# A minibinder against bacterial ribosome hibernation promoting factor

Target, ribosome hibernation promoting factor: MSEIKVTVTFRHTQPTEALKRYAEQKIHRVGKYFSRPLDAHVILAVDAKERQVAEVELHAHGGMILGKEQHQDLYAAIDLAIDKIERQIKKQKEKAKLKRRRSNA

Starting binder: MSIKELFRELERLLREAAKEAGYENFDFELRPYNEDEDEEEYSEEEAEAADALTALMVEIIRENPELEDLKEYLSEKGGIMMAVRKLQ

Backbone model:
Amino acid sequence: MSEIKVTVTFRHTQPTEALKRYAEQKIHRVGKYFSRPLDAHVILAVDAKERQVAEVELHAHGGMILGKEQHQDLYAAIDLAIDKIERQIKKQKEKAKLKRRRSNA
Amino acid sequence: MSIKELFRELERLLREAAKEAGYENFDFELRPYNEDEDEEEYSEEEAEAADALTALMVEIIRENPELEDLKEYLSEKGGIMMAVRKLQ
Repeated sequence: MSEIKVTVTFRHTQPTEALKRYAEQKIHRVGKYFSRPLDAHVILAVDAKERQVAEVELHAHGGMILGKEQHQDLYAAIDLAIDKIERQIKKQKEKAKLKRRRSNA
Repeated sequence: MSIKELFRELERLLREAAKEAGYENFDFELRPYNEDEDEEEYSEEEAEAADALTALMVEIIRENPELEDLKEYLSEKGGIMMAVRKLQ
């Protein structure tokens, strides 16, 4: 399981240690999909329509994987954004696995 | 600005930043995330450059508000991919 260095930024909303810790704990779950250390940036915001927004940037080697979700509750927005990221990673990893099996066959 | 123009602007800014940071011996291509594309196979040197260029790209997007529409587009696509190759 690779180590993830997490940065949490608050925009147009008050920072809280509880939200920061929650985001940090949740994003560490995706480390199991990677063999090299990586960085993550979690942006927690209120948008122009007063919706709670969580955006997760995973700085994977050779690009960024992005997930952005909104909800009435910022904790739920974090959950949804990280779930979206994990689904994208799993889908890509499943595709790479199938290609290796076909090539080896 | 259109998404295509914003994408070109990001590439331009990244090429300038890469030159200033000492990565002018590497070329790169930026593409929206596409789950159907293969992961790049990198030498150790290319992997290090890819990490550095990704960090520069992140800072460029963060520091340039005009790229906000591009970031929204990329978020809908799931991100951005970079192909890095060392020049001879």

All structures and binding outcomes here are predictions, with no experimental measurement behind them.

## The binder's strand and second helix

The first mutant combines Tyr33Leu, Gly79Leu and Ile80Asp. Binder Tyr33, in a loop, hydrogen-bonds to the backbone of target Gln88. On the binder's strand, Gly79 grazes target Met64, Ile65 and Leu66, while Ile80 rests against Met64 and pairs with its backbone. Together these changes are predicted to strongly disfavor binding, and the starting design stays. No reliable bound structure emerges. A charge beside a hydrophobic methionine is one plausible cause, but the three effects cannot be separated.

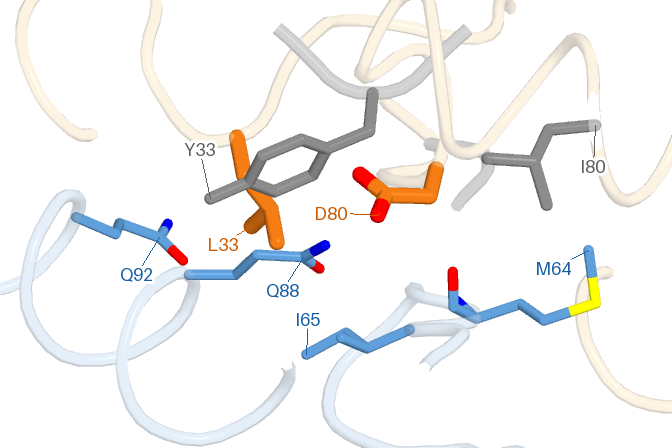
Ile80Asp and Tyr33Leu with target Met64, Ile65, Gln88 and Gln92; old side chains are gray, new ones orange and target residues blue. The close-ups each come from a single predicted structure, whose polar contacts are dashed; the text goes by what most predictions agree on, which may be fewer bonds.

Ile80Val shortens the same binder side chain beside target Met64. With it, computed binding appears essentially unaffected, and the change is not kept. Valine preserves both the backbone bond and the side-chain contact, probably because it shares isoleucine's hydrophobic, strand-friendly branched shape.

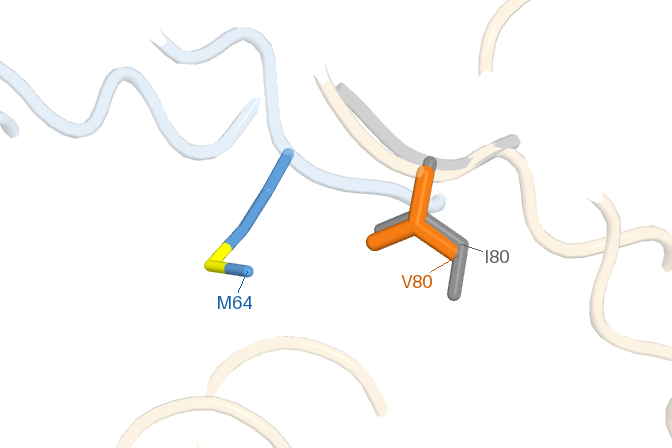
Ile80Val beside target Met64.

Val58Gly removes a side chain in the binder's second helix that lies against target His59 and Met64. Per the model, it probably enhances recognition, and this becomes the best design so far. Gly58 hardly reaches the target, but binder Thr54 now meets target His59, and binder Arg62 meets target His41. Binder Tyr33 trades its hydrogen bond for contact with target Gln92, and loop salt bridges to target Lys93 and Lys95 disappear. Removing bulk may let the helix settle closer, outweighing glycine's usual cost to helix stability.

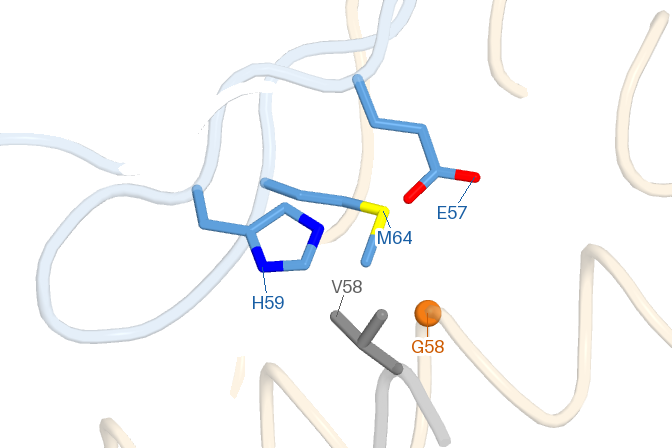
Val58Gly with target Glu57, His59 and Met64.

The next mutant adds Asp36Glu, Ile80Val and Ala83Pro. Binder Asp36 brushes target Lys95 and Lys99, binder Ile80 pairs with target Met64, and binder Ala83 has no lasting contact. I read the prediction as a gain for binding, and all three carry forward. Val80 keeps the strand contacts, Glu36 stays near target Lys95, and Pro83 grazes target Gly62. Binder Thr54 gains a hydrogen bond to the backbone of target Gly63. Proline may steady the loop after the strand, though no change is isolated here.

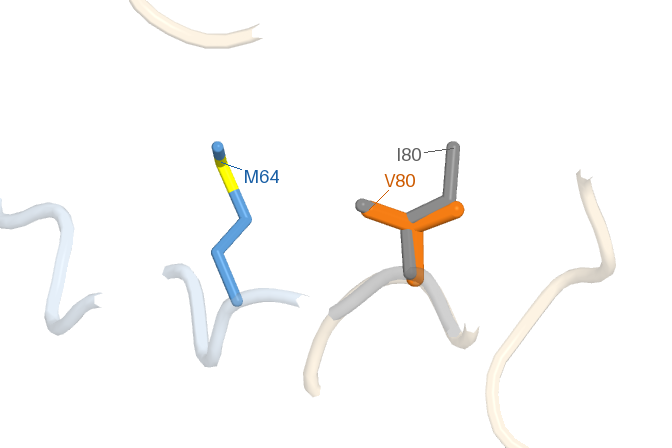
Ile80Val with target Met64.

## The helical face

Ser75Asp alters a serine in the binder's third helix that touches target Gly67 and hydrogen-bonds to target Lys84 and the Lys68 backbone. Should it be made, recognition is expected to deteriorate, so serine stays. Aspartate keeps the backbone bond and forms a salt bridge with Lys84, but binder Asp75's neighbor Glu72 loses its bridge to target Lys68, and binder Arg62 its bond to target Arg11. The new charge pair seems to come at the expense of the surrounding fit.

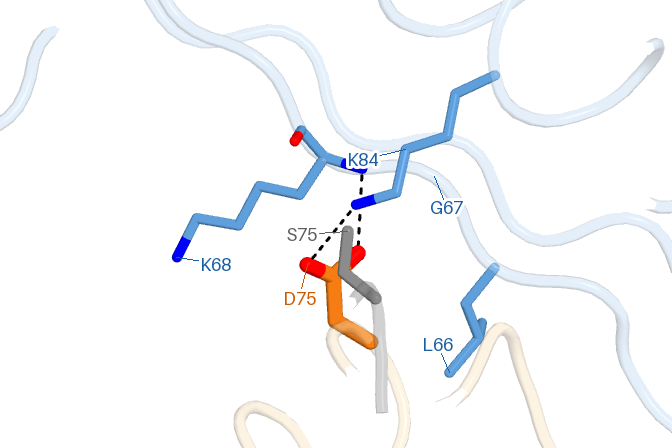
Ser75Asp with target Leu66, Gly67, Lys68 and Lys84.

Glu11Arg comes with the reversions Gly58Val and Pro83Ala. Binder Glu11 has no regular partner, Gly58 skims target Glu57, His59 and Met64, and binder Pro83 skims target Gly62. In this variant the binder's modelled hold is much weaker, and it is set aside. Arg11 and Ala83 of the binder make no stable contact. Val58 meets target His59 again, while binder Thr54 loses His59, and both it and binder Met57 lose target Met64. This fits the idea that valine props the helix away, although the other changes may contribute.

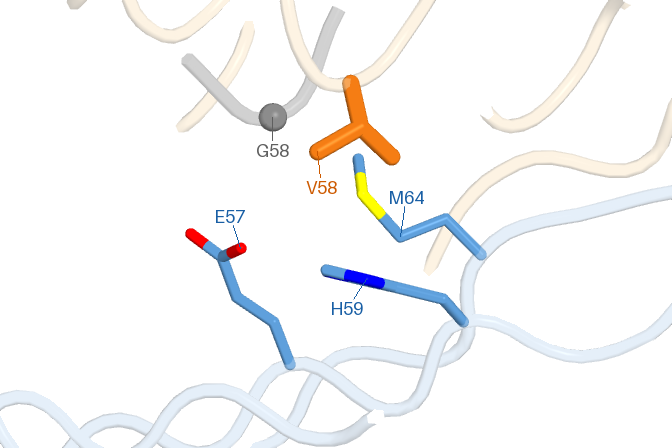
Gly58Val with target Glu57, His59 and Met64.

Thr54Val, Ile61Leu and Glu72Asp come next. Binder Thr54 sits against target His59, Gly63 and Met64, hydrogen-bonding to the Gly63 backbone. Binder Ile61 just reaches target Met64, and binder Glu72 bridges to target Lys68. These changes are predicted to favor binding and join the best design so far. Val54 keeps the same neighbors without the hydrogen bond, Leu61 contacts Met64 more fully, and Asp72 retains the bridge. Better hydrophobic cover around target Met64 is a likely reason, but the credit belongs to the set.

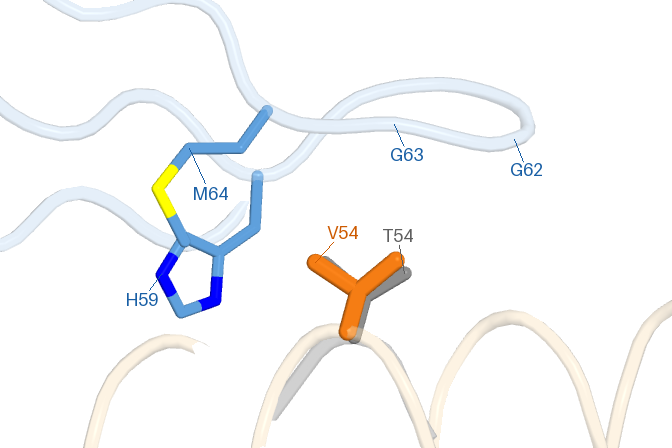
Thr54Val with target His59, Gly62, Gly63 and Met64.

## The third helix and the loops flanking the strand

Ser75Leu, Glu76Gln and Gly78Thr are made together. Binder Ser75 hydrogen-bonds to target Lys68 and Lys84, binder Glu76 bridges to that same Lys84, and binder Gly78 pairs backbones with target Leu66. In their presence, predicted binding appears greatly diminished, and none is kept. The complex is too uncertain to read contacts from. Lost polar partners and added bulk could both be responsible.

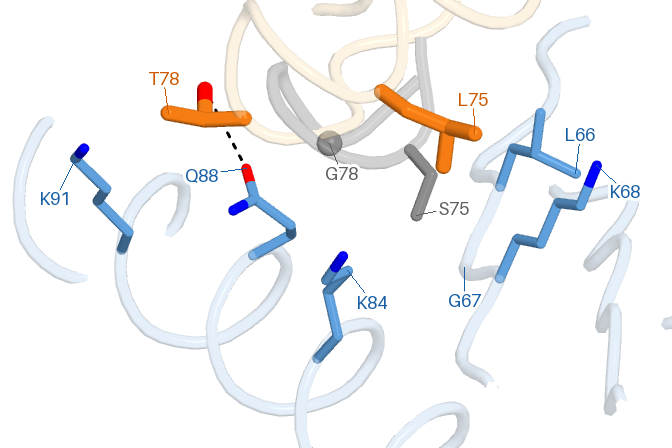
Ser75Leu and Gly78Thr with target Leu66, Gly67, Lys68, Lys84, Gln88 and Lys91.

Another mutant carries Asp72Lys, Met81Phe and Pro83Arg. Binder Asp72 bridges to target Lys68, while binder Met81 and Pro83 lightly touch the target's Gly62 turn. Per the model, the combination probably impairs recognition, so it is dropped. Lys72 and Arg83 find no steady partner, and Phe81 only skims the surface. Reversing a charge that faces a target lysine plausibly explains part of the loss.

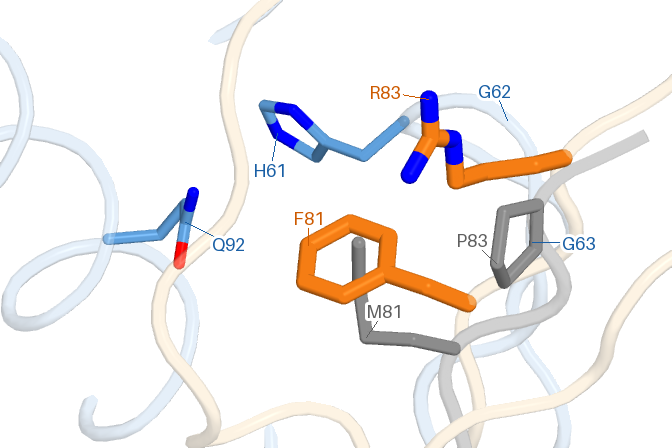
Met81Phe and Pro83Arg with target His61, Gly62, Gly63 and Gln92.

Glu36Gln, Glu68His and Met82Thr follow. Binder Glu36 brushes target Lys95, binder Glu68 bridges to target Lys68 while lying near the like-charged Glu55, and binder Met82 pairs backbones with target Gly62. As I read the prediction, this is a loss for binding, and it is not kept. His68 replaces the bridge with a hydrogen bond, Thr82 adds a bond to Gly62, and Gln36 stays peripheral. The salt bridge may be worth more than relief from the repulsion, but that is not tested alone.

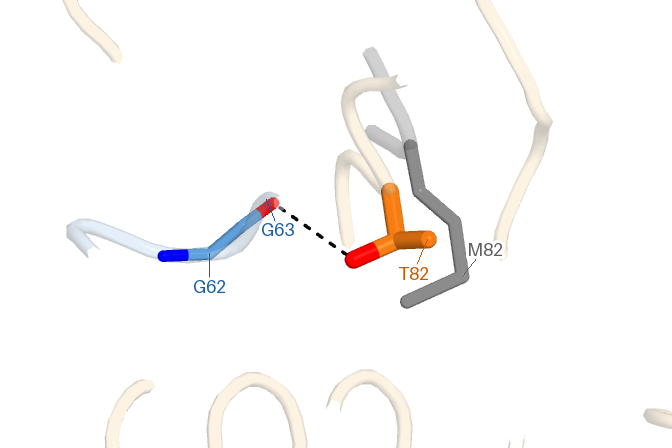
Met82Thr with target Gly62 and Gly63.

Glu37Gln, Asp72Tyr and Gly78Ile replace binder residues that respectively graze target Lys99, bridge to Lys68 and pair with Leu66. Should they be made, recognition is expected to deteriorate sharply, so they are discarded. Binder Gln37 gains bonds to the target backbone at His61 and Gly62, but Tyr72 merely leans on the lysine and Ile78 loses the backbone pairing. A branched side chain may not suit the loop leading into the binder's strand.

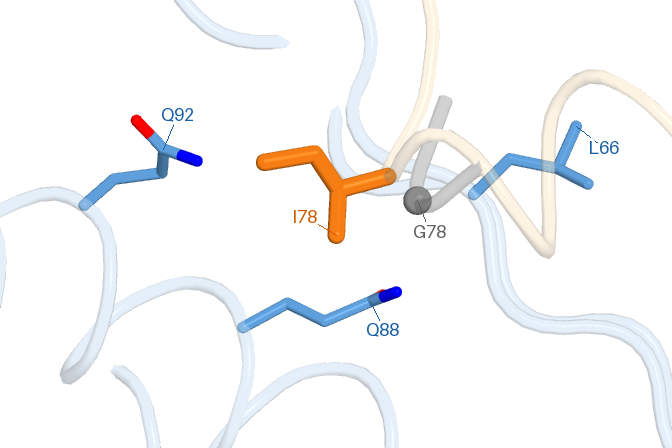
Gly78Ile with target Leu66, Gln88 and Gln92.

Asp72Asn, Leu74Val and Gly78Ala revisit the bridge and the backbone pairing, along with a binder leucine that just reaches target Leu66. In this variant the computed hold is much weaker, and the best design so far stands. Asn72 hydrogen-bonds to target Lys68, Val74 contacts Leu66, and Ala78 keeps its backbone bond while meeting target Gln88. Even a methyl group may crowd position 78, though the lost charge at 72 is another candidate.

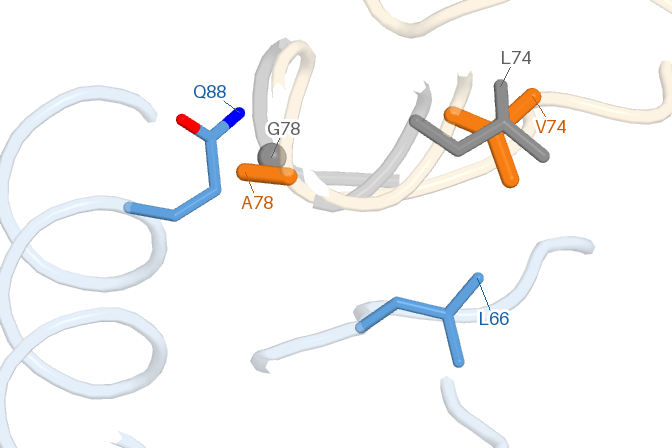
Gly78Ala and Leu74Val with target Leu66 and Gln88.

## The second helix and the acidic loop

Asp38Gln, Ala55Val and Arg62Met form the next mutant. Binder Asp38 and Ala55 graze target Lys99 and His59 respectively. Binder Arg62 lies across target His41, Ile43 and Glu57, bridges to Glu57, and bonds through its backbone to target Arg11. With these changes, predicted binding is disfavored, and none carries forward. Met62 touches only Arg11, while the other two remain marginal. The loss of arginine's reach and charge is the likeliest cause.

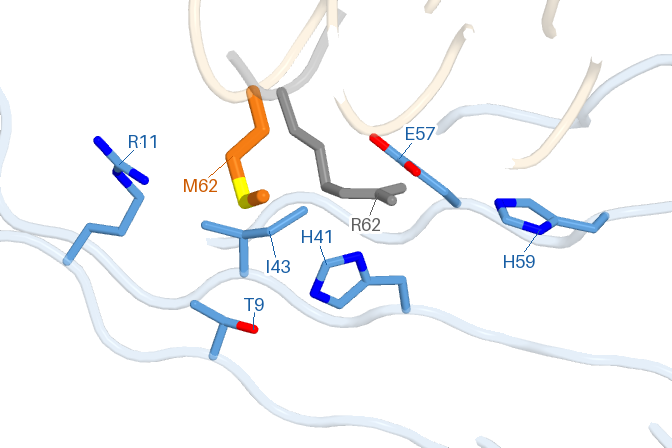
Arg62Met with target Thr9, Arg11, His41, Ile43, Glu57 and His59.

Glu41Asp shortens a binder loop residue with no lasting target contact. In its presence, modelled binding appears about the same, and glutamate stays. Aspartate also finds no partner, which probably explains the indifference.

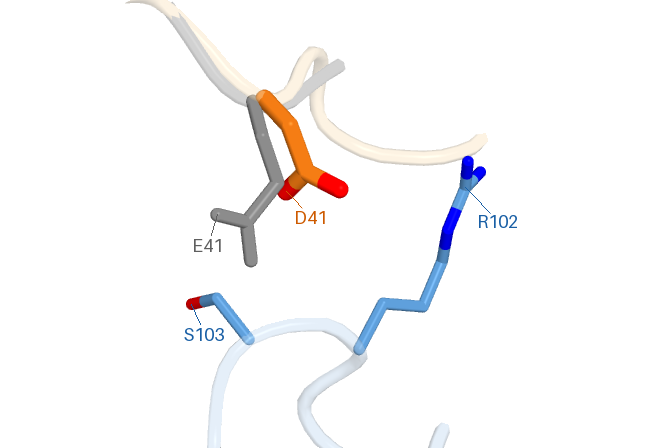
Glu41Asp with target Arg102 and Ser103.

Ala55Ser adds a hydroxyl where the binder lightly meets target His59. Per the model, it probably leaves recognition intact, and it is not adopted. Serine makes the same faint contact, suggesting room for a small polar group but little to gain from one.

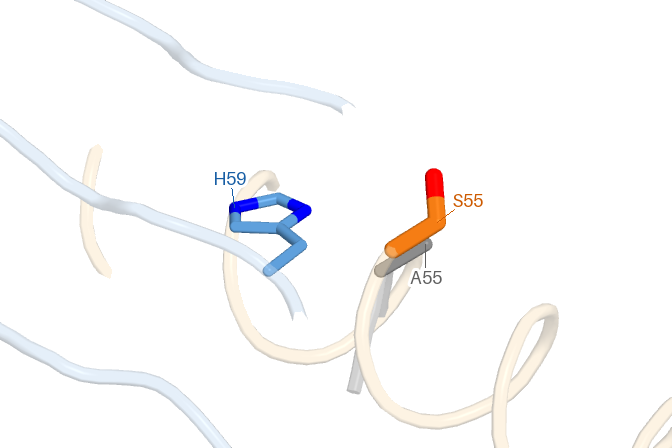
Ala55Ser beside target His59.

Asp38Asn neutralizes a binder loop residue that brushes target Lys99. I take the prediction as a non-event for binding, so aspartate remains. Asn38 brushes target Gln92 instead, and binder Asp51 gains a bridge to target Arg36 without evident benefit. The charge at 38 seems dispensable.

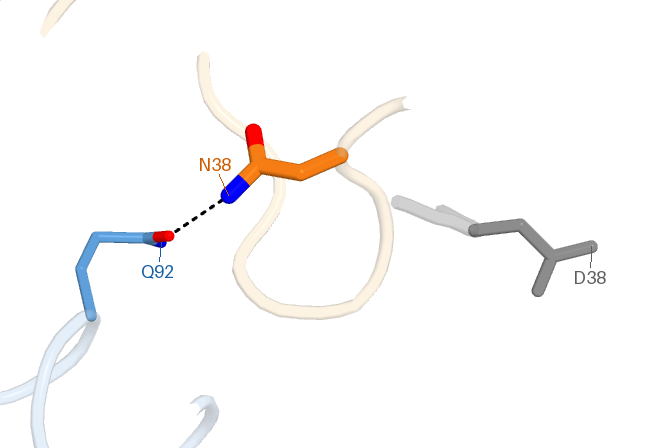
Asp38Asn with target Gln92, the old binder laid onto the new pose.

## Around target Met64 and Glu57

Val80Phe enlarges the binder strand residue that pairs backbones with target Met64. Should it be made, recognition is predicted to deteriorate greatly, so valine stays. Phenylalanine keeps the bond and adds side-chain contact with Met64, so the contacts alone do not explain the drop. Since isoleucine and valine are interchangeable here, the ring may simply be too bulky.

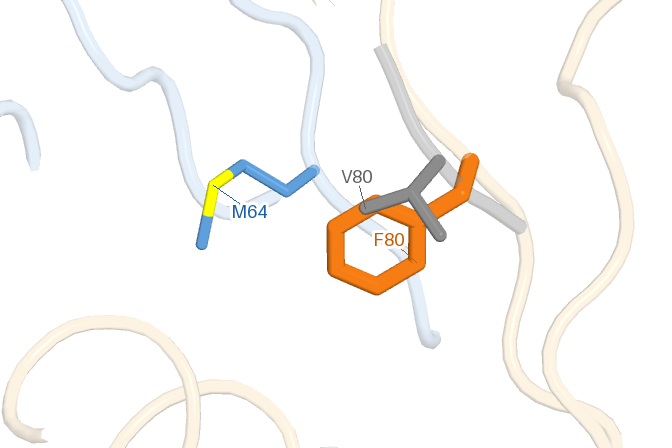
Val80Phe beside target Met64.

Tyr33Phe and Arg62Glu now accompany Val80Phe. Binder Tyr33 rests on target Ile65 and Gln92, binder Arg62 bridges to target Glu57, and binder Val80 pairs with target Met64. This variant's predicted hold is much weaker, and it is dropped. Phe33 keeps its neighbors. Glu62 bridges to target Arg11 but leaves His41, Ile43 and Glu57, and binder Met57 loses target Met64. Val80Phe alone produces a large drop, so the cost of the other changes is unclear.

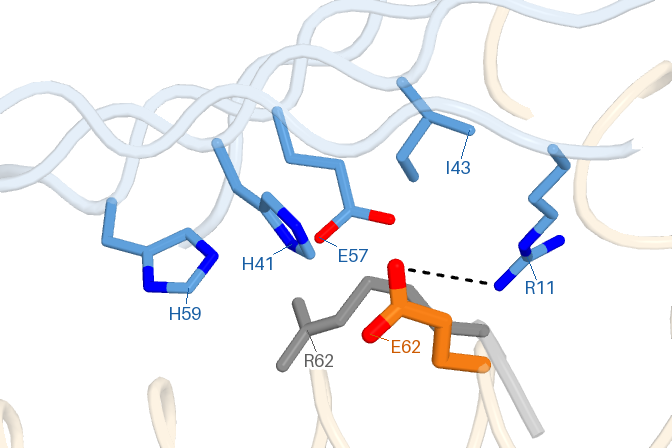
Arg62Glu with target Arg11, His41, Ile43, Glu57 and His59.

Glu36Arg, Arg62Thr and Leu74Gln alter the same binder arginine and two residues in light contact with target Lys95 and Leu66. The set is predicted to strongly disfavor binding and is not kept. Binder Arg36 reaches target Gln92 and Gln74 remains marginal, while Thr62 only grazes target Arg11. Uncovering the target's His41, Ile43 and Glu57 patch again seems a likely contributor.

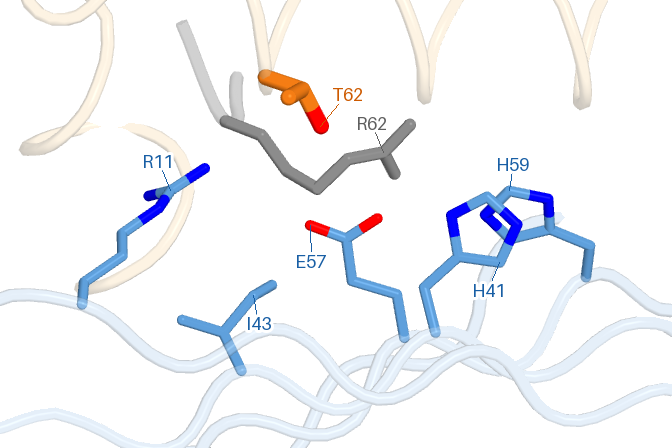
Arg62Thr with target Arg11, His41, Ile43, Glu57 and His59.

## The whole interface

The best design overall carries Asp36Glu, Thr54Val, Val58Gly, Ile61Leu, Glu72Asp, Ile80Val and Ala83Pro. It is predicted to bind far better than the start, and its interface is modelled with confidence.

Final binder: MSIKELFRELERLLREAAKEAGYENFDFELRPYNEEEDEEEYSEEEAEAADALVALMGEILRENPELEDLKDYLSEKGGVMMPVRKLQ

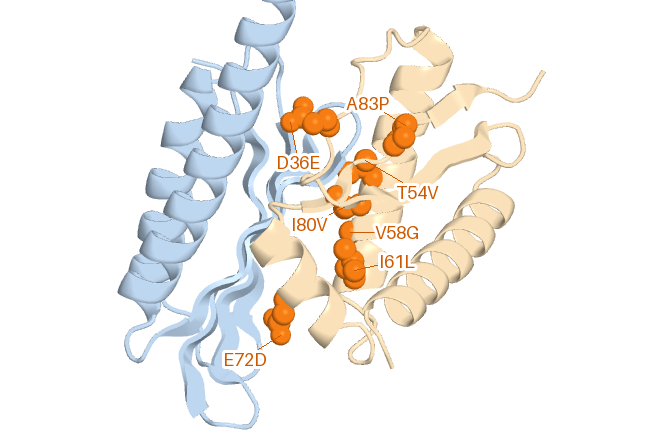
The final complex, with the target pale blue, the binder pale orange and side chains that differ from the start as orange spheres.

The predictions favor a binder whose backbone at positions 78, 80 and 82 pairs with target Leu66, Met64 and Gly62. Position 80 suits valine or isoleucine rather than phenylalanine. Position 78 seems best left as glycine, since every mutant replacing it fares far worse, though always alongside other changes.

Around target His59 and Met64, they favor hydrophobic side chains at binder 54, 57 and 61, with glycine at 58 apparently letting the helix approach. Binder Arg62 supplies a long, positive side chain over target His41, Ile43 and Glu57, and binder Tyr33 covers target Ile65 and Gln92.

Along the third helix, the favored design has acids at 68, 72 and 76 facing target Lys68 and Lys84, a lysine at 71 facing target Glu55, and a small, neutral serine at 75. Conservative changes at binder 38, 41 and 55 matter little. The predictions argue against adding bulk where the chains run close, and against trading established salt bridges for new contacts, which often appear even as predicted binding weakens.